Mutating a minibinder against a Pigmentiphaga OB-fold protein

The target is a Zn-ribbon domain-containing OB-fold protein from Pigmentiphaga sp. H8: MARQRDCEVKRMQAGGDMVGNETFEGDTEEAAAALKTREGAAREMLERHKAVWGDGPPYFSTASFRFWQEIDKGSFYLCRCSACEHVYFPPRVVCPECWAQDAGELHGTQARGVLKSFTDLHVTSPALKPLAPLRLAVVDLEEGVRVLTWLRGNGAEAAKVGDRCRIVVEDVLDRKWFVANIGQ

The starting design is a 63-residue minibinder: GEEEEEVENMREILEEMKKELRVMLSDFLNAPEEEAEKYASPFFFYFLMLLAYIELKEQYKRR

Backbone model:
């Protein structure tokens, strides 16, 4: 459901500026506008790049919906091609190994691996500040699959390349995301 | 040394982000309009990842 999203949209769209604290309501609308401005720029950038690379088919992966449905339940999955058995990530319509279409199935994993690389993002944008401290990581999972995501949780501040880590599902800004945590 | 390692880490992250974002955002941008509501949850995740990509590119340029 969209219940929580509907509530957030209604709060952001509240036109009643005169509810006691005008600065608070003005700050909320300004933050929402900044986020929409960033979204608009991102969509324009993606559309421009899509046009450049438009030779590729405009694919829509049903495995991606299933993957995110499982994330909402707290479970992280990899993908496996039913045609060639290749295990991969992220979900795709076309198998990256054998090119079979729509053959992706969710594949169970303990999501254990090692930190391949990471970096700190020095956030200056108002849209990203609530997420700080931001750390981005590439994790090499035991299945031989590489996962890009956020590095969070205890131990992230002291992380070193080569540390053991896991992909877990966490609540981030009232959403469920897959993230990397240091540790076994 | 350390400075070169940090720059190499940023470069590796940027390349991986470019690869992964193309795949994941393509699903969102190309979803049939009727299916777009089913993509609402992942849109927030990948939208913020795209913003992070933009910021990291600027950070890399300033190195």
């Amino acid at each position: 459901m969209a219940r929580q999203r509907d509530c957030e949209v209604k709060r952001m769209q509240a036109g009643g500026d005169m509810v006691g604290n005008e600065t608070f309501e003005g700050d909320t609308e300004e933050a929402a506008a900044a986020l929409k401005t960033r979204e608009g720029a991102a969509r324009e950038m993606l559309e421009r790049h899509k046009a450049v690379w438009g030779d590729g088919p405009p694919y829509f992966s049903t495995a991606s919906f299933r993957f995110w449905q499982e994330i909402d339940k707290g479970s992280f999955y990899l993908c496996r091609c039913s045609a060639c058995e290749h295990v991969y990530f992220p979900p795709r319509v076309v198998c990256p190994e054998c090119w079979a279409q729509d053959a992706g199935e969710l594949h169970g994993t303990q999501a254990r691996g090692v930190l391949k690389s990471f970096t700190d993002l020095h956030v200056t944008s108002p849209a990203l500040k609530p997420l700080a401290p931001l750390r981005l990581a590439v994790v090499d999972l035991e299945e031989g699959v590489r996962v890009l995501t956020w590095l969070r949780g205890n131990g992230a501040e002291a992380a070193k390349v080569g540390d053991r880590c896991r992909i877990v599902v966490e609540d981030v800004l009232d959403r469920k995301w897959f993230v990397a945590n240091i540790g076994q | 040394g350390e400075e070169e390692e940090e720059v190499e880490n940023m470069r590796e992250i940027l390349e991986e982000m470019k690869k992964e974002l193309r795949v994941m955002l393509s699903d969102f941008l190309n979803a049939p309009e009727e299916e777009a509501e089913k993509y609402a949850s992942p849109f927030f995740f990948y939208f913020l990842m795209l913003l992070a990509y933009i910021e990291l590119k600027e950070q890399y340029k300033r190195r």

The binder's first helix lies against target strands bearing Thr119, Leu136 and Leu148. Its third helix meets target Trp68, Trp150 and Trp177, and the segment between them covers target Phe60 and Phe65. All structures and effects described here come from computation, not experiment.

Binder Lys38 rests on target Phe65, and binder Gln59 hydrogen-bonds to the backbone of target Asp120 and His122. In which direction does Lys38→Ile/Gln59→Phe push binding?

Prediction: Downward. Ile38 still touches target Phe65, but Phe59 finds no steady partner. A phenyl ring cannot replace the amide's hydrogen bonds, which probably explains the loss. The starting design remains the running best.

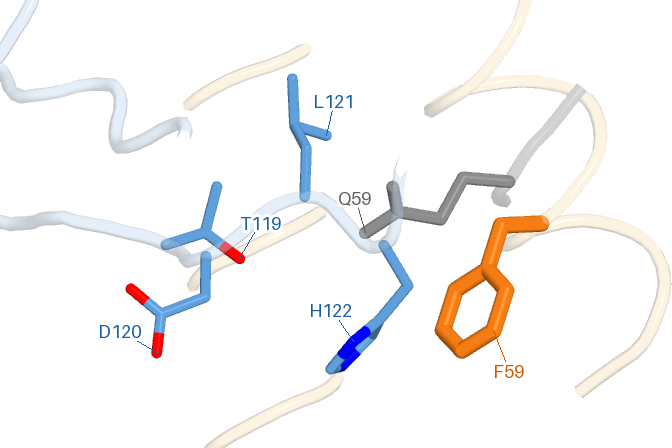
Gln59→Phe near target Asp120 and His122, with the old side chain gray, the new one orange and target residues blue. Here and below, any dashes link polar atoms that lie close in one sampled model; some don't hold up in repeat predictions, and the text doesn't count them.

Binder Ile13 packs against target Phe118, Leu136 and their neighbors, binder Asp27 grazes target Ser61 and Ser64, and binder Tyr39 covers target Phe60 and Phe65. What does Ile13→Gln/Asp27→Ile/Tyr39→Glu do to target engagement?

Prediction: Probably much weaker engagement. The variant cannot be placed reliably, so its contacts are unknown. Putting polar groups on two hydrophobic patches is a plausible cause.

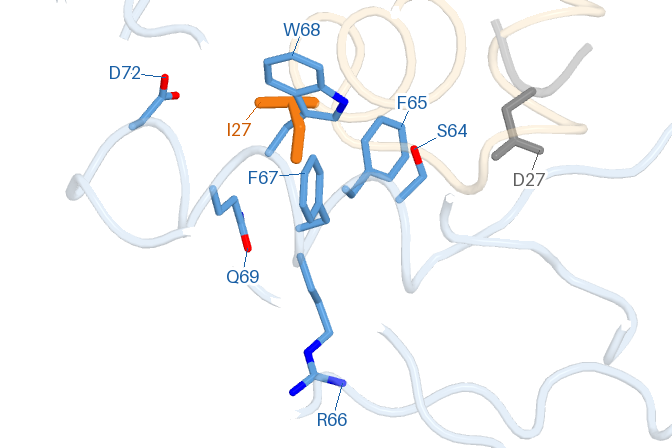
Asp27→Ile, overlaid on the earlier design's pose, near target Ser64, Phe65 and Trp68.

Binder Leu29 touches target Leu46, and binder Ala31, in a loop, touches target Phe60. Is Leu29→Ile/Ala31→Ile neutral for binding?

Prediction: Yes, roughly neutral, and it is not kept. Both isoleucines only brush the target, suggesting that the original contacts contribute little.

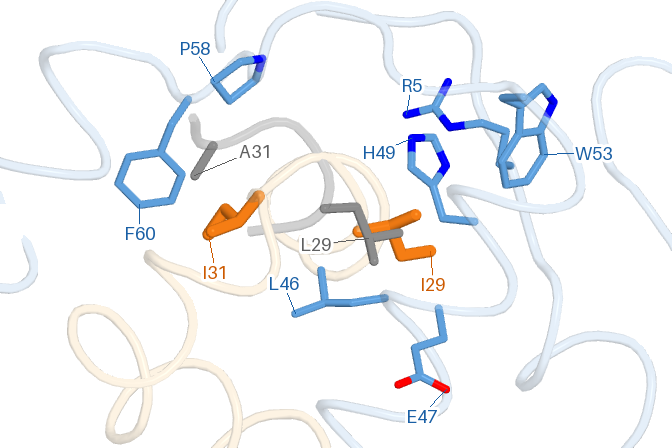
Leu29→Ile/Ala31→Ile near target Leu46, Trp53 and Phe60.

In the binder's third helix, Leu51 meets target Leu128 and Ala52 meets target Trp150. Is Leu51→Trp/Ala52→Trp worth synthesizing for tighter binding?

Prediction: No, it probably binds far worse. No dependable pose emerges. Two indole rings may be too bulky for a helix face lying this close to the target.

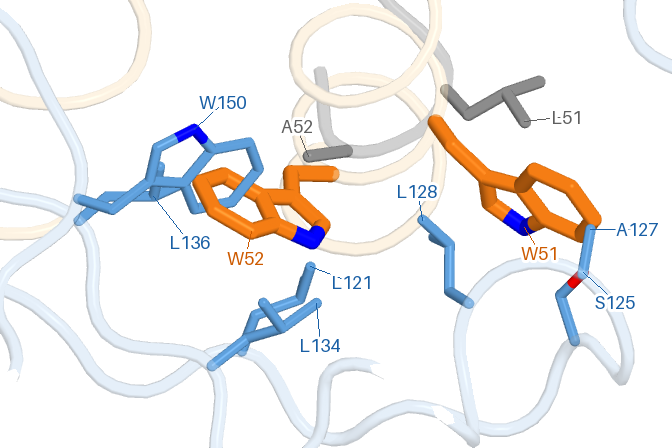
Leu51→Trp/Ala52→Trp, overlaid on the earlier design's pose, near target Leu128 and Trp150.

Binder Ile13 sits on the target strands around Thr119 and Leu136, while binder Ile54 has no lasting contact. Could Ile13→Val/Ile54→Lys weaken the interaction?

Prediction: Unlikely; it should strengthen it, and this variant becomes the running best. The pose shifts, and Val13 keeps target Ser117, Phe118, Thr119 and Leu136 while releasing Ala137 and Val138. Binder Lys54 has no steady partner here, so these contacts do not explain the gain.

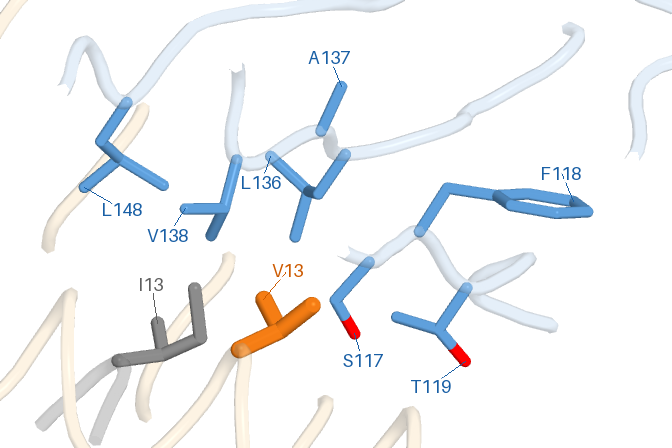
Ile13→Val near target Phe118, Thr119 and Leu136.

Binder Leu21 has no stable contact, binder Val23 leans on target Arg92, and binder Ala52 still faces target Trp150. Which way does Leu21→Ile/Val23→Trp/Ala52→Val push binding?

Prediction: Sharply downward. Ile21 reaches target Phe24, Trp23 spreads over target Phe67, Trp68, Pro90 and Pro91, and Val52 leaves target Trp150 for nearby leucines. The added bulk may force the binder into a poorer position despite the new contacts.

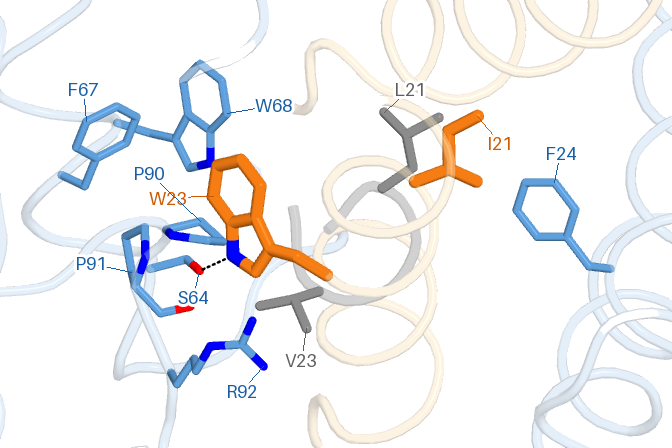
Leu21→Ile/Val23→Trp near target Phe24, Phe67, Trp68 and Pro91.

Binder Asp27 now touches target Phe60 and hydrogen-bonds to target Ser64 and the Ser61 backbone. Binder Leu29 rests on target Leu46. What follows from Asp27→Glu/Leu29→Met for target engagement?

Prediction: Probably no change, so the running best stands. In a shifted pose, Glu27 bonds to both serines and the target Val93 backbone, while Met29 moves to target His49. Retaining the carboxylate seems to preserve the polar contacts.

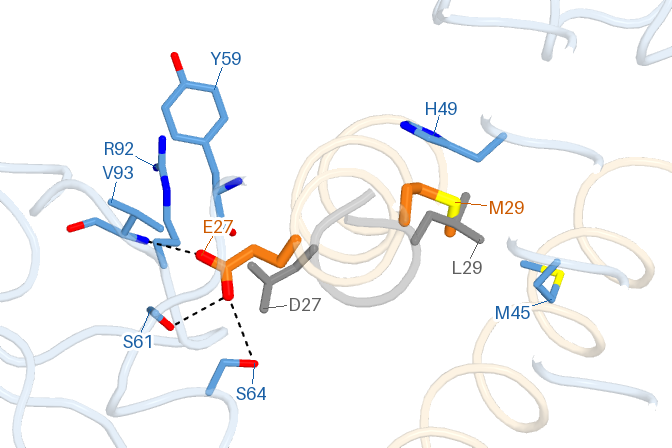
Asp27→Glu/Leu29→Met near target His49, Ser61, Ser64 and Val93.

Binder Lys18 lacks a steady partner, binder Tyr39 touches target Phe60, and binder Phe45 nests among target Trp68, Trp150, Trp177 and Phe178. Is Lys18→Thr/Tyr39→Leu/Phe45→Val a neutral change?

Prediction: No, it is strongly detrimental. The pose shifts, Thr18 stays unengaged, and Leu39 adds target Phe65 and Trp68, but Val45 retains only target Trp177. An underfilled aromatic pocket is the likeliest cause.

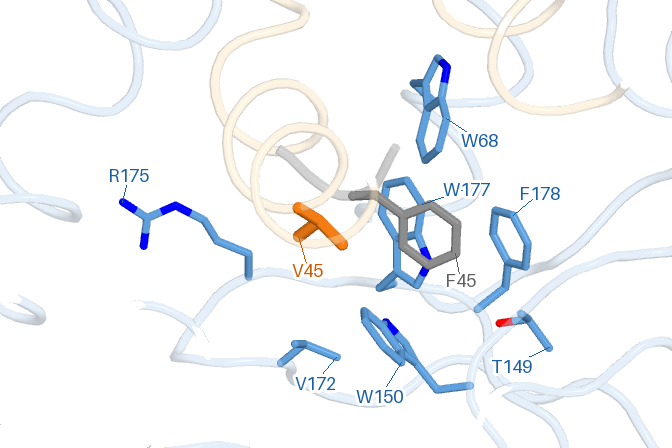
Phe45→Val near target Trp68, Trp150, Trp177 and Phe178.

With binder Leu29 on target Leu46 and binder Phe45 in that aromatic pocket, is Leu29→Ser/Phe45→Trp worth making for tighter binding?

Prediction: No, it probably binds worse. Ser29 contacts target His49 and Tyr59. Trp45 keeps the target tryptophans but loses Phe178, and binder Leu48, Met49 and Ala52 each lose packing as the pose shifts. The larger ring may lever the third helix out of place.

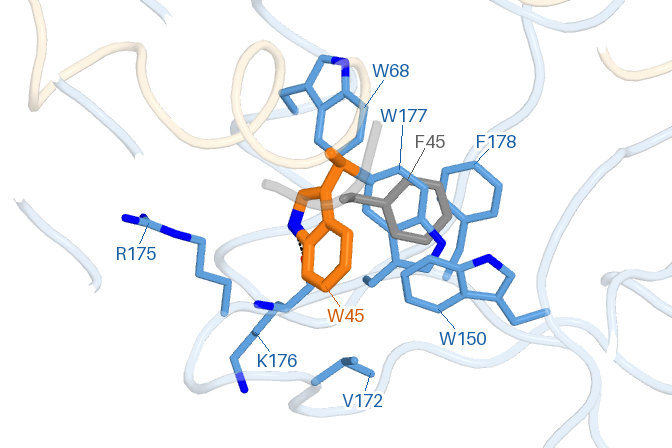
Phe45→Trp near target Trp68, Trp150, Arg175 and Trp177.

Binder Lys19 makes no consistent contact, binder Glu35 skims target Phe60 and Phe65, and binder Glu55 lies against target Leu121. Could Lys19→Glu/Glu35→Met/Glu55→Leu weaken the interaction?

Prediction: Unlikely; it should strengthen it, and all three mutations join the running best. Glu19 forms a salt bridge with target Arg92, Met35 packs against both phenylalanines, and Leu55 covers target Leu121, Val123 and Thr124. The shifted pose also pairs binder Glu16 with target Arg146. Better matching of charge and of hydrophobic surface may both contribute.

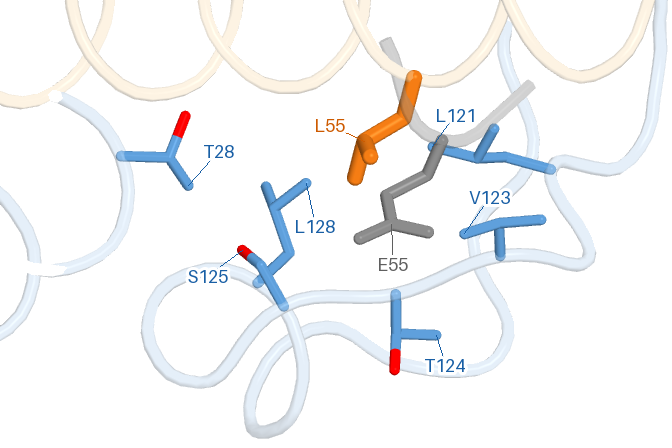
Glu55→Leu near target Leu121, Val123 and Thr124.

Binder Asp27 hydrogen-bonds to target Ser61 and Ser64, and binder Pro42 sits on target Trp68. In which direction does Asp27→Met/Pro42→Met push binding?

Prediction: Steeply downward. Both methionines touch target Trp68, but the serine bonds vanish, and binder Val13 slips off target Phe118 and Thr119. Losing the carboxylate may remove an anchor, though replacing the proline could also matter.

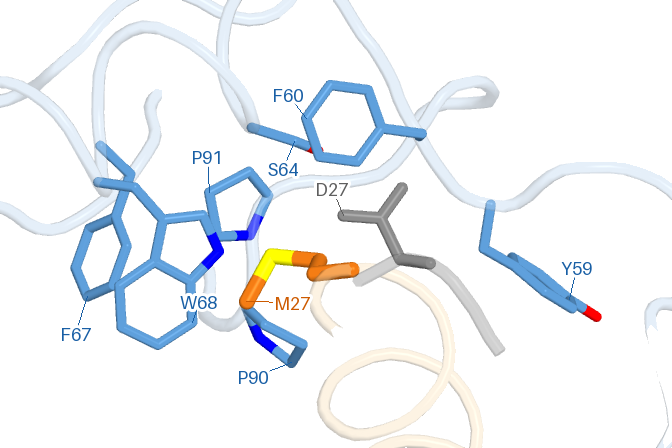
Asp27→Met near target Ser64, Trp68 and Pro91.

Binder Phe44 touches target Leu35, Leu173, Arg175 and Trp177, while binder Phe45 touches target Trp150, Trp177 and Phe178. How does Phe44→Arg/Phe45→Tyr affect target engagement?

Prediction: Probably stronger engagement, and the pair is carried forward. Arg44 forms a salt bridge with target Glu39 and bonds to the target Leu173 backbone, despite the nearby positive charge of target Arg175. Tyr45 keeps the aromatic packing, adds target Trp68, and hydrogen-bonds to target Thr149 and the Phe178 backbone. Either set of polar contacts could explain the gain.

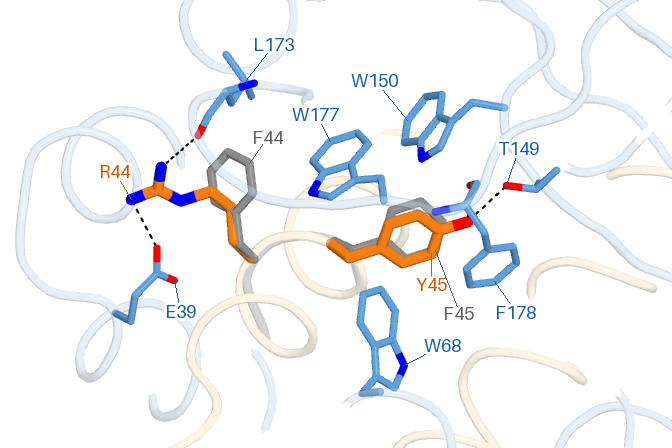
Phe44→Arg/Phe45→Tyr near target Glu39, Thr149, Trp150 and Phe178.

Binder Glu20 hydrogen-bonds to the target Leu148 backbone, and binder Leu51 packs against target Leu128. Is Glu20→Thr/Leu51→Pro neutral for binding?

Prediction: No, it is detrimental. The pose shifts, and both new residues only graze the target. Threonine is probably too short to make the backbone bond, and proline may distort the third helix.

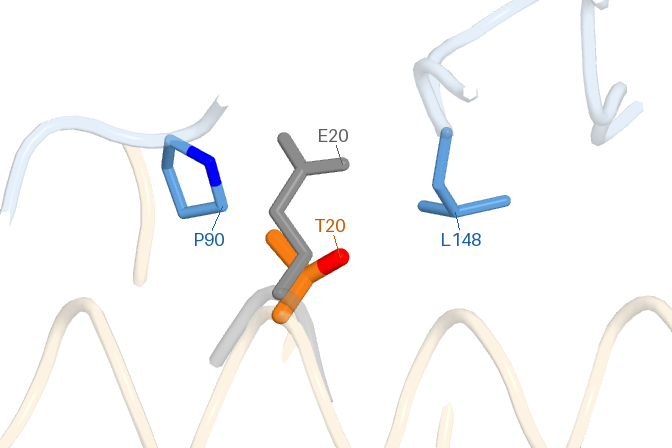
Glu20→Thr near target Pro90 and Leu148, with the old binder overlaid on the new pose.

Binder Arg22 lies near the like-charged target Arg92, binder Asp27 holds target Ser61 and Ser64, and binder Ala52 abuts target Trp150. Is Arg22→Lys/Asp27→Glu/Ala52→Glu worth synthesizing for tighter binding?

Prediction: No, it probably binds far worse. The binder docks differently: Lys22 pairs with the target's own Asp27, and Glu27 moves to the backbone of target Val93 and Val94. Glu52 hydrogen-bonds to target Trp150 but sits against target Leu121 and Leu136. Since an earlier variant tolerates Glu27, this charge among leucines is the main suspect.

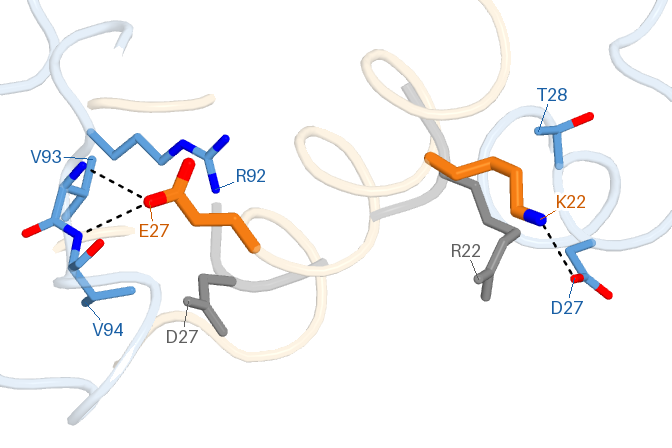
Arg22→Lys/Asp27→Glu near target Asp27, Arg92 and Val93, with the old binder overlaid on the new pose.

Binder Ala31 touches target Phe60 and Phe65, and its backbone bonds to target Arg43. Binder Phe47 packs against target Ala31, Met45 and Leu46. Could Ala31→Lys/Phe47→Tyr weaken the interaction?

Prediction: Yes, it likely weakens it greatly. Lys31 has no steady contact, Tyr47 merely brushes target Ala127, and the shifted pose separates binder Glu19 from target Arg92. These hydrophobic patches may accommodate a charge or a hydroxyl poorly.

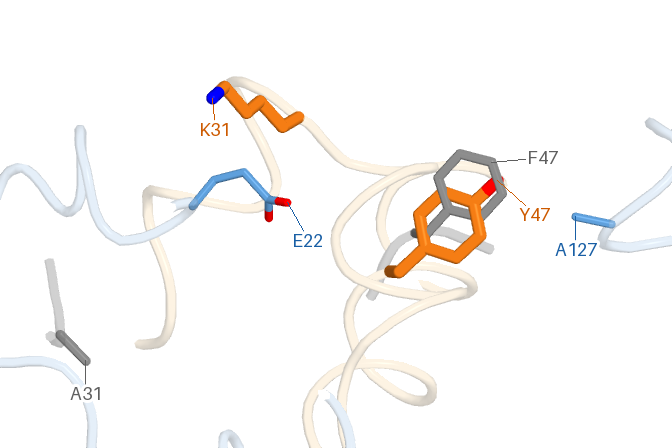
Ala31→Lys/Phe47→Tyr with target Glu22 and Ala127, the old binder overlaid on the new pose.

The best design overall carries Ile13→Val/Lys19→Glu/Glu35→Met/Phe44→Arg/Phe45→Tyr/Ile54→Lys/Glu55→Leu. Its interface is modelled confidently, and it is predicted to bind far better than the starting design.

Its sequence is: GEEEEEVENMREVLEEMKEELRVMLSDFLNAPEEMAEKYASPFRYYFLMLLAYKLLKEQYKRR

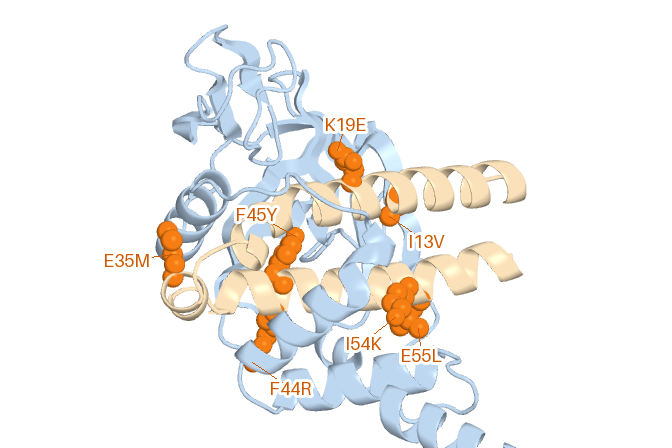
The final complex, with the target pale blue, the binder pale orange and side chains that differ from the start as orange spheres.

Every variant combines mutations, so lessons about single positions are inferences. The predictions favor a six-membered aromatic ring at binder position 45, particularly tyrosine, which fills the target's tryptophan-lined pocket and adds hydrogen bonds. They favor a carboxylate at 27 for target Ser61 and Ser64, and a small alanine at 52 against target Trp150. Hydrophobic side chains suit binder positions 13, 35, 47, 51 and 55. Around these, binder Glu16, Glu19 and Arg44 complement target Arg146, Arg92 and Glu39, while binder Glu20 and Gln59 hold the target backbone.

The predictions argue against valine or tryptophan at binder position 45, anything larger at 52, hydrophobic replacements at 27 or 59, and proline in the middle of the third helix. Added bulk is no help when its new contacts come at the cost of the overall fit.